Fitting a nanobody to a charged patch on an ester cyclase

One face of this ester cyclase posed a problem of mixed charge. Arginines sat close to aspartates and glutamates, spread over helices, loops and a strand, so a side chain attracted to one neighbor could be repelled by the next. Each polar group buried by a binder would also need a partner to replace the water it lost.

Target sequence: MRSATSTALRVVARNLELYDTGNVAGADEVFAPDVIDHNPAGDAASGIDGMRALIAAVRDGFTGTQHRILFQQELPGGWVVLHWRMTGTHTGDAFGFAASGNPVDINGTDIIRVVDGEITEIHHVEELLKLTQQISSGAQSA

Starting nanobody: QVQLVESGGGLVQAGGSLRLSCAASGSISSFVRTGWYRQAPGKQRELVAAILRSGSTDYADSVKGRFTLSRDNAKNTVYLQMNSLKPEDTAVYYCNVRTNERYWGQGTQVTVSS

The predicted pose of the binder on its target:
């Protein structure tokens, strides 16, 4: 039985903690400055600034976020595949919807490369259609 | 620009100890990540131990409990205390700091004989 987690898996876990705590400044400890986000949001900045903006957007739209890893596998070359579940509450503007107070519960998948203790590339998809259905459900006009 | 000077490597019998030092030079306002990596012949470079600006530490599974990273901020120096050394620890050890860029030392050889 392993008593410790590999460096790549620890970095992946640290990345999820940034979202769960809203720790934008902590991106420096997780991402290479020139990280490549292969699935950027809209017109997001390149590199680490794009990652900071994404963390901030989640912090601003949702509270009590908690990512739980459902599956992960380390692969050669510093690659990690992970599938996660995120729960939380829609408490701020997100995806064009004003805060609803609705719970959110979606899955996502990341494919991440870790080199020298930092994320250098990320592919990521989230159940965004399900998310928008959750945050718009039961919403009322002011 | 940061210059890094490693010292403390050498030849040691299995079970012995070594202490590596890495002194940083140049003007740096902060270090995001400071630590040690190693590369054995024919293998990829791997993290040995690092300390992050937040105070979090990372250790490779193979060295956990045997190696201890420490930092003297006044001297801008990081240390790696290596106890209970094994032949598998034989490698070139590199000091690394990360600011807005990555800086590497020239490396110091550690050889552990059985």
């Amino acid at each position: 039985m392993r008593s410790a987690t590999s460096t790549a898996l620890r970095v992946v876990a640290r990345n999820l903690e940034l979202y769960d705590t809203g720790n934008v400044a902590g991106a420096d400890e997780v991402f290479a400055p020139d990280v490549i986000d292969h699935n950027p949001a809209g017109d997001a900045a390149s590199g680490i600034d794009g990652m900071r903006a994404l963390i901030a957007a989640v912090r601003d739209g949702f509270t009590g976020t908690q990512h739980r890893i459902l599956f992960q596998q380390e692969l050669p070359g510093g690659w990690v595949v992970l599938h996660w579940r995120m729960t939380g509450t829609h408490t701020g503007d997100a995806f064009g919807f004003a805060a609803s107070g609705n719970p959110v519960d979606i899955n996502g998948t990341d494919i991440i490369r870790v080199v020298d203790g930092e994320i250098t590339e990320i592919h990521h998809v989230e159940e965004l259609l399900k998310l928008t259905q959750q945050i718009s459900s039961g919403a009322q006009s002011a | 620009q940061v210059q890094l000077v490693e010292s403390g490597g050498g030849l040691v019998q299995a079970g012995g100890s070594l202490r590596l030092s890495c002194a940083a030079s140049g003007s740096i306002s902060s270090f995001v990540r400071t630590g040690w990596y190693r590369q054995a012949p024919g293998k990829q470079r791997e993290l040995v131990a690092a300390i992050l600006r937040s105070g979090s530490t990372d250790y490779a599974d193979s060295v956990k409990g045997r190696f201890t990273l420490s930092r003297d901020n006044a001297k801008n120096t990081v240390y790696l205390q290596m106890n209970s050394l094994k032949p598998e620890d034989t490698a070139v050890y590199y000091c690394n700091v990360r600011t807005n860029e990555r800086y590497w030392g020239q490396g110091t050889q550690v050889t552990v004989s059985s």

Residues are numbered sequentially along each chain, without an antibody numbering scheme. All structures and binding effects here were computed, and none was measured. A script chose the mutations, and each mutant was compared with the reference, the best design up to that point.

The first mutant was Ser54→Gly, in the nanobody's CDR2 loop. The serine had hydrogen-bonded to target Glu29 through both backbone and side chain. The mutation was predicted to be very harmful. No reliable binding pose emerged, perhaps because glycine lacked the hydroxyl and loosened the loop.

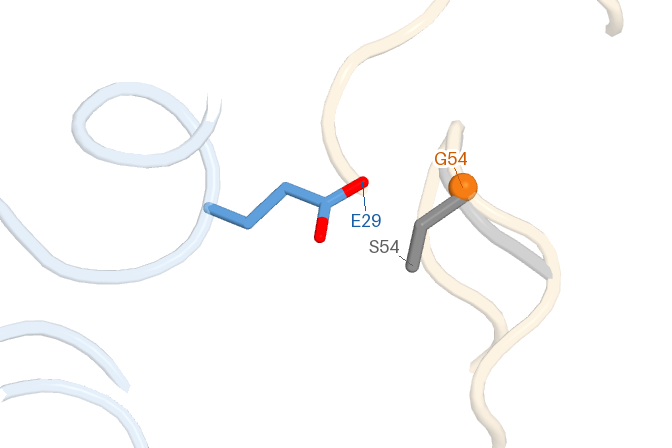
Ser54→Gly laid onto the reference pose near target Glu29, with the old side chain gray, the new one orange and target residues blue. These views use one predicted model apiece and draw its polar contacts as dashes; the text counts only contacts that most of the models share.

Leu52→Ile altered a CDR2 residue that rested against target Arg14 and Glu29. This was a far poorer predicted binder, with no dependable pose. Isoleucine branches closer to the backbone, so the position may have needed leucine's particular shape.

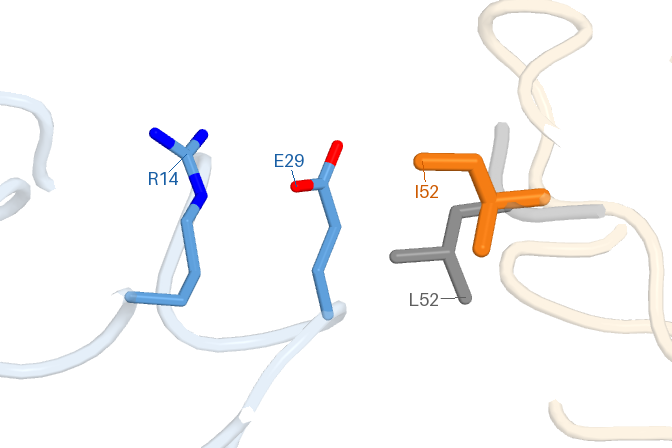
Leu52→Ile with target Arg14 and Glu29.

In CDR1, Val32→Phe enlarged a side chain lying against target Asp28 and Glu29. The swap was predicted to be harmless but no help, and valine stayed. The ring touched only Asp28, whose salt bridge passed from binder Arg53 to Arg98, apparently an even trade.

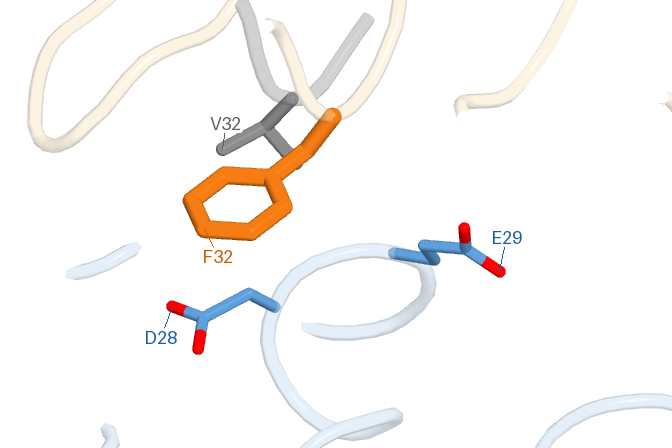
Val32→Phe with target Asp28 and Glu29.

Val32→Ala shrank that same side chain. It gave a better predicted binder, which became the reference. Alanine kept both contacts, and binder Arg53 gained a hydrogen bond to the backbone of target Ala25, although two hydrogen bonds were lost elsewhere. The methyl group may have let the loops settle more comfortably.

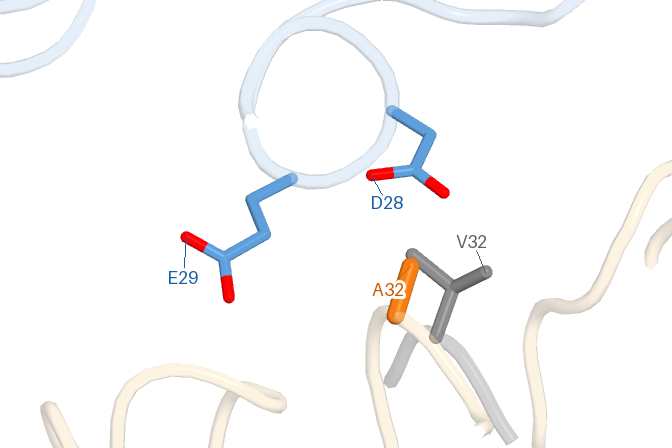
Val32→Ala with target Asp28 and Glu29.

Ala32→Val with Ser54→Ala changed two of the binder's contacts with target Glu29. The pair was predicted to be very harmful and yielded no credible pose. Since this was simply the starting design with alanine at 54, the missing hydroxyl was the likely cause.

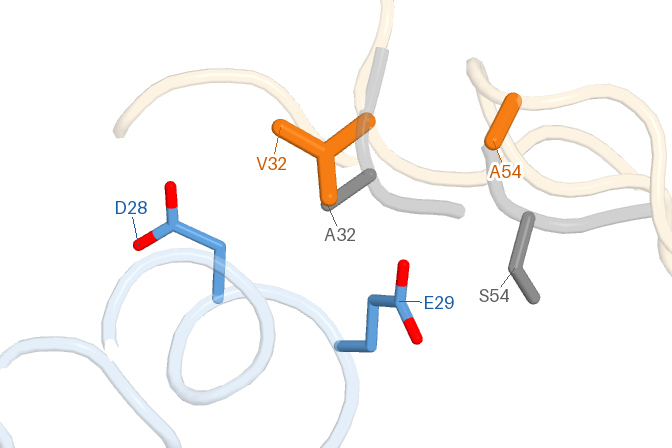
Ala32→Val and Ser54→Ala with target Asp28 and Glu29.

Next came Ser56→Pro in CDR2 with Arg98→Lys in CDR3. Ser56 had only grazed target Arg14, while Arg98 touched target Ala32 and Pro33, bonded to the Phe31 backbone and formed a salt bridge with Glu118. Together the mutations were predicted to be helpful, and both were kept. Lysine retained the Phe31 and Glu118 links and added a hydrogen bond to the Asp28 backbone, while proline stayed peripheral. Binder Arg33 left the like charge of target Arg14 and bonded to the backbones of Asp116 and Gly117, though binder Tyr37 and Arg45 lost polar links to Asp116. A more compact cation or a stiffer loop could have helped, but neither was tested alone.

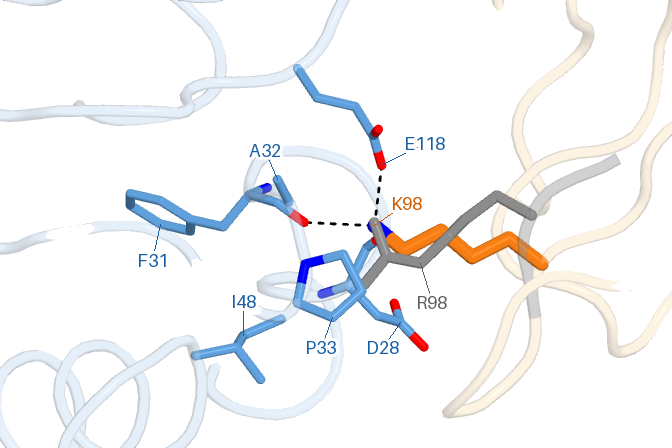
Arg98→Lys with target Asp28, Phe31, Ala32, Pro33, Ile48 and Glu118.

Tyr59→Arg replaced a CDR2 residue whose backbone hydrogen-bonded to target Thr7. The result was a poorer predicted binder. The arginine only brushed Thr7 and Arg10, and binder Arg33 lost a salt bridge with target Glu118 and moved back near Arg14. Extra positive charge probably suited this basic helix badly.

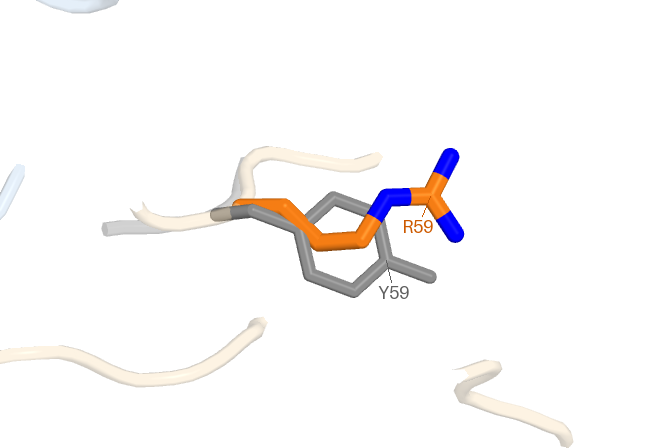
Tyr59→Arg, with no target residue close enough to be drawn.

Two CDR3 mutations, Asn100→Tyr and Arg102→Val, arrived together. Asn100 had lightly touched target Pro33 and Arg52, and Arg102 had paired with Glu118. The combination was predicted to be very harmful. Without a trustworthy pose, the blame could not be divided between added bulk at 100 and a lost polar partner at 102.

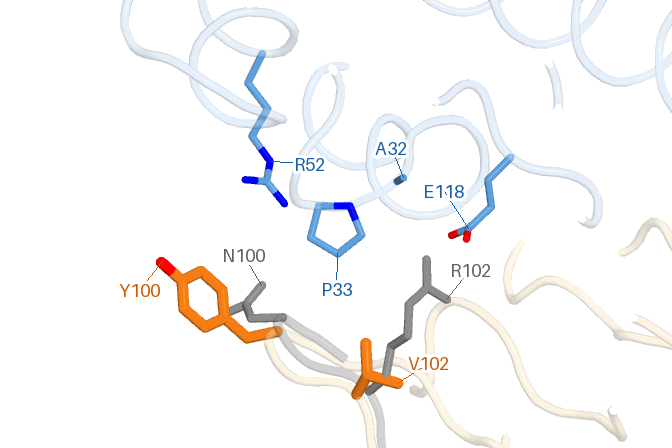
Asn100→Tyr and Arg102→Val laid onto the reference pose, with target Ala32, Pro33, Arg52 and Glu118.

Leu52→Tyr put an aromatic ring where leucine met target Arg14 and Glu29. A much poorer predicted binder resulted. Tyrosine only skimmed Glu29 and Gly117, and binder Asp58 lost its salt bridge with Arg14. The ring seemed a poor fit for leucine's space, and new contacts elsewhere did not compensate.

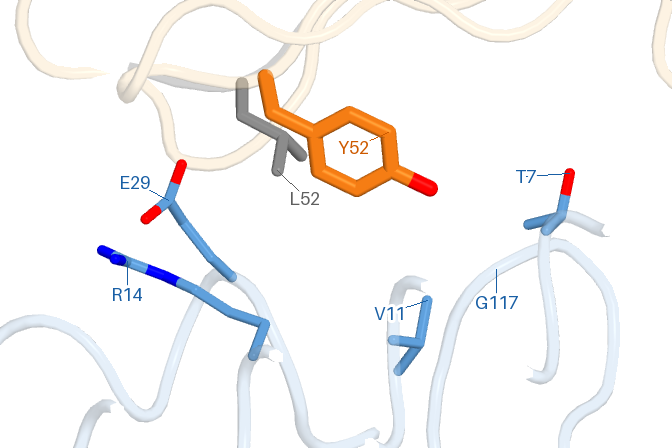
Leu52→Tyr with target Thr7, Val11, Arg14, Glu29 and Gly117.

Arg53→Thr changed a CDR2 residue with three links to the target: a salt bridge to Asp28 and hydrogen bonds to Glu29 and the Ala25 backbone. This was predicted to be highly harmful. Only the bond from its own backbone to Glu29 survived, and binder Leu52 and Asp58 both lost their hold on Arg14. Arginine's reach and charge had probably anchored the whole loop.

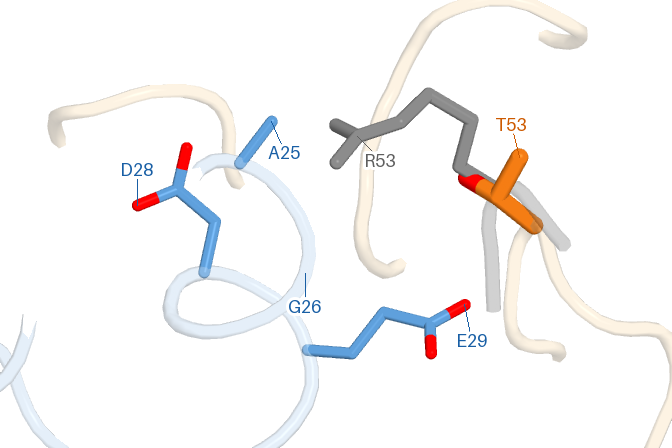
Arg53→Thr with target Ala25, Gly26, Asp28 and Glu29.

Ser54→Asn offered target Glu29 an amide in place of the hydroxyl. The mutant was a far poorer predicted binder and had no convincing pose. Asparagine can donate hydrogen bonds too, so serine's size and geometry likely mattered along with its polarity.

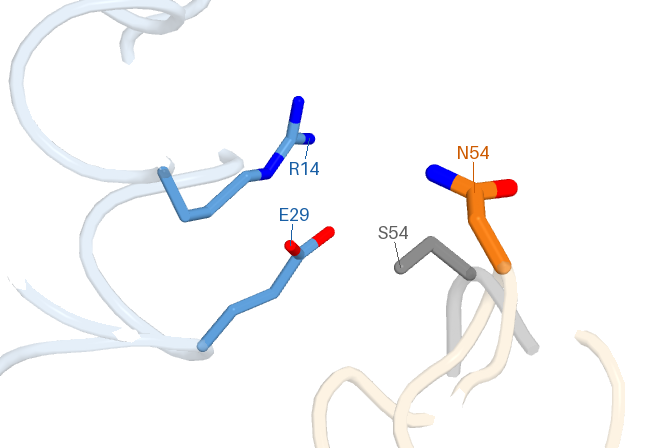
Ser54→Asn with target Arg14 and Glu29.

Ser54→Leu made the same Glu29 partner larger and hydrophobic. It too was predicted to be very harmful, leaving the pose unresolved. Leucine would have crowded the carboxylate while offering no side-chain hydrogen bond.

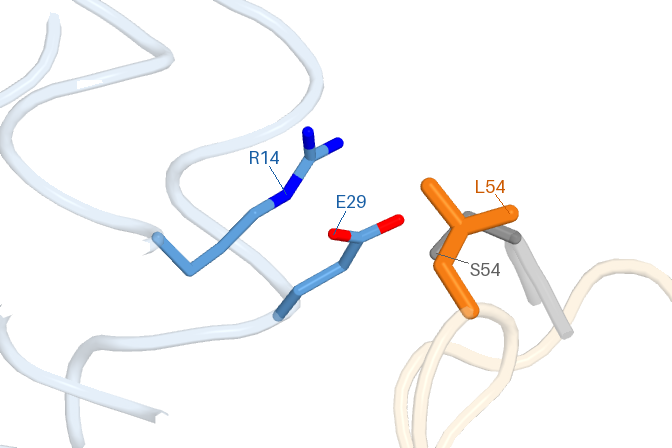
Ser54→Leu with target Arg14 and Glu29.

Arg33→Tyr, in CDR1, replaced a residue that bonded to the backbones of target Asp116 and Gly117 and paired with Glu118. The mutation was predicted to be strongly harmful. Tyrosine made only glancing contacts, and binder Leu47 lost its grip on Asp116, even as other residues gained bonds there. A neutral ring presumably could not replace a charged group with several hydrogen-bond donors.

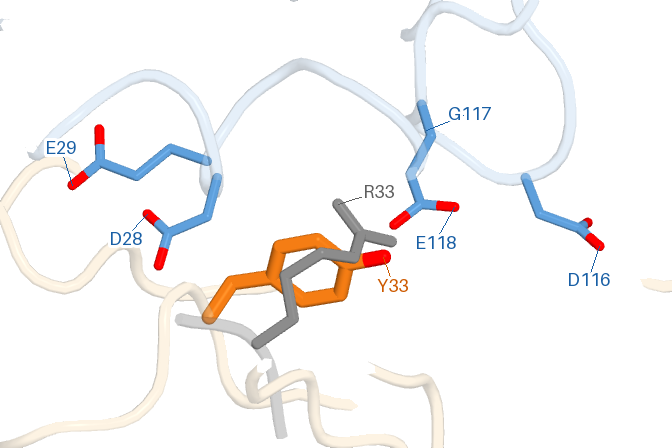
Arg33→Tyr with target Asp28, Glu29, Asp116, Gly117 and Glu118.

Leu52→Ile and Ser54→Gly were then combined, changing the packing on target Arg14 and Glu29 along with the hydrogen bonds to Glu29. This made a much poorer predicted binder. A pose did form this time, but isoleucine reached only Glu29, glycine held no lasting contact, and binder Arg53 switched its salt bridge from Asp28 to Glu29. The loop appeared to have slipped.

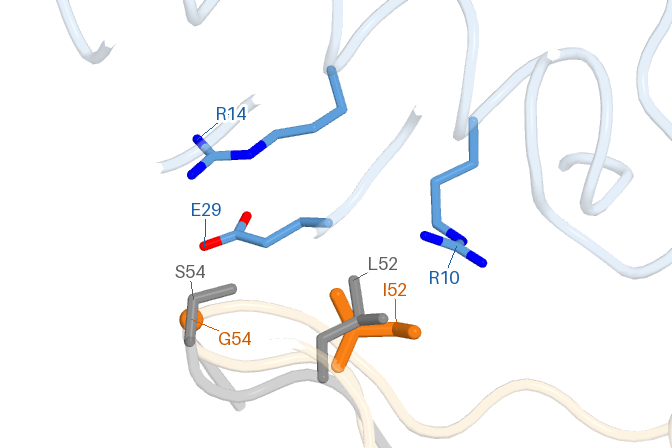
Leu52→Ile and Ser54→Gly with target Arg10, Arg14 and Glu29.

Leu52→Ser set a small polar residue where leucine had lain against target Arg14 and Glu29. The change was predicted to be harmful, though less so than the other replacements there. Serine scarcely reached Glu29, and binder Tyr37 and Leu47 lost contacts with target Asp116. It probably left leucine's space unfilled without forcing an awkward shape into it.

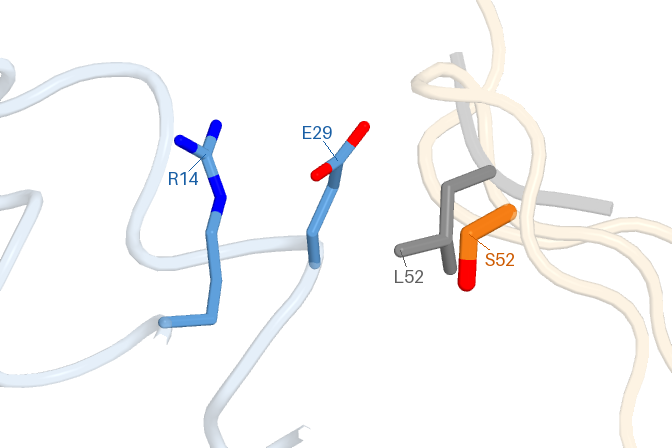
Leu52→Ser with target Arg14 and Glu29.

Binder Ala32→Lys brought a positive charge to a position touching target Asp28. The mutant was a far poorer predicted binder, with no reliable pose to explain why. Size alone was an unlikely reason, since phenylalanine had been tolerated. Lysine may have clashed electrostatically with the binder's own Arg53 and Lys98, which already engaged Asp28.

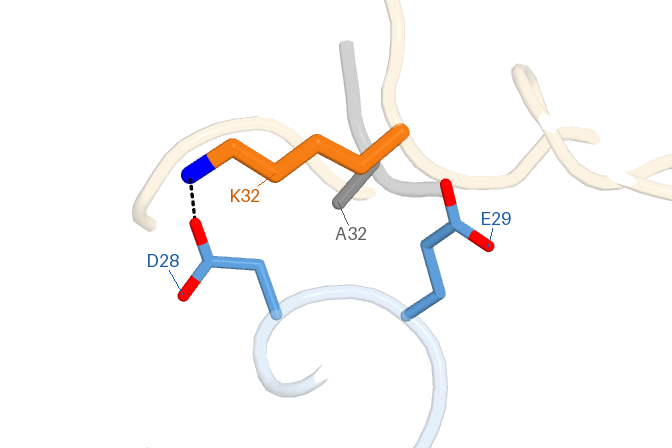
Ala32→Lys with target Asp28 and Glu29.

Asn100→Leu changed, on its own, the CDR3 residue that grazed target Pro33 and Arg52. It was predicted to be very harmful, and no dependable pose was found. Such light contacts did not explain the loss, though asparagine may have supported the loop's shape.

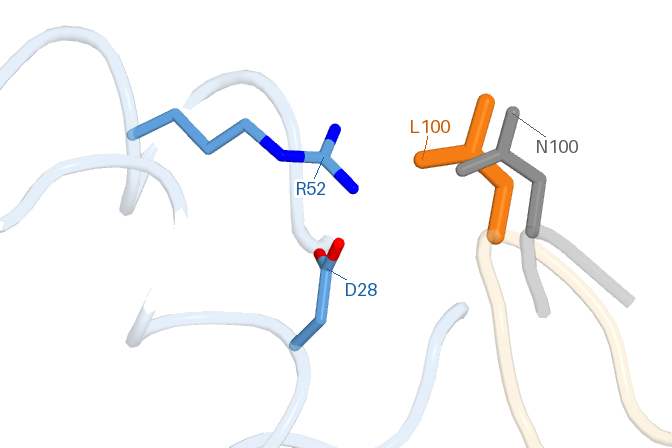
Asn100→Leu with target Asp28 and Arg52.

Arg102→His shortened the CDR3 side chain that formed a salt bridge with target Glu118. The mutation was predicted to be helpful and was carried forward. Histidine hydrogen-bonded to Glu118 and lay against Pro33. Binder Glu101 also met Pro33, and Asn100 bonded to target Arg52. Closer CDR3 packing seemed to outweigh Arg33's lost salt bridge with Glu118 and binder Lys64's approach to the like charge of target Arg10.

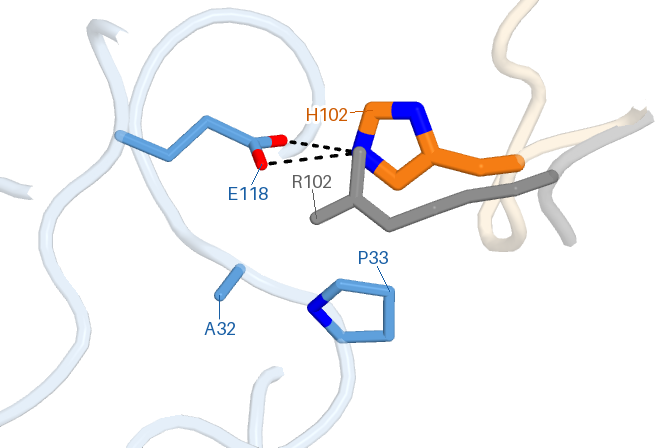
Arg102→His with target Ala32, Pro33 and Glu118.

That mutant was the best overall, a far better predicted binder than the start, with a confidently modelled interface. It carried Val32→Ala, Ser56→Pro, Arg98→Lys and Arg102→His.

Final nanobody: QVQLVESGGGLVQAGGSLRLSCAASGSISSFARTGWYRQAPGKQRELVAAILRSGPTDYADSVKGRFTLSRDNAKNTVYLQMNSLKPEDTAVYYCNVKTNEHYWGQGTQVTVSS

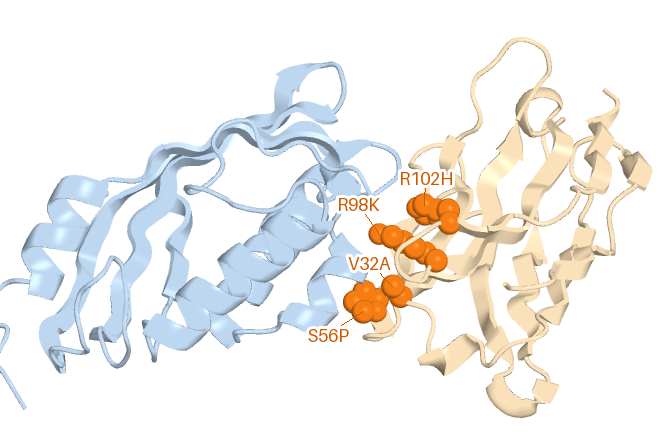
The whole final complex, with the target pale blue, the binder pale orange and the side chains that differ from the start as orange spheres.

For this target, the predictions favored a precisely fitted CDR2. That meant leucine at 52 against target Arg14 and Glu29, arginine at 53 reaching Asp28, and serine's small hydroxyl at 54 for Glu29. Binder Asp58 paired with target Arg10 and Arg14, while framework Tyr37 and Leu47 rested on Asp116, though these were never varied.

Elsewhere, the predictions favored alanine at binder position 32, arginine at 33 for the backbone around target Asp116, and asparagine at 100. Target Glu118 was best served by lysine at 98, tested only alongside proline at 56, and histidine at 102, whose ring also met target Pro33. The changes to avoid were any of the tested replacements at 52 to 54, tyrosine at 33, larger hydrophobic residues at 100, and added positive charge at 32 or 59, even with a target carboxylate beside position 32.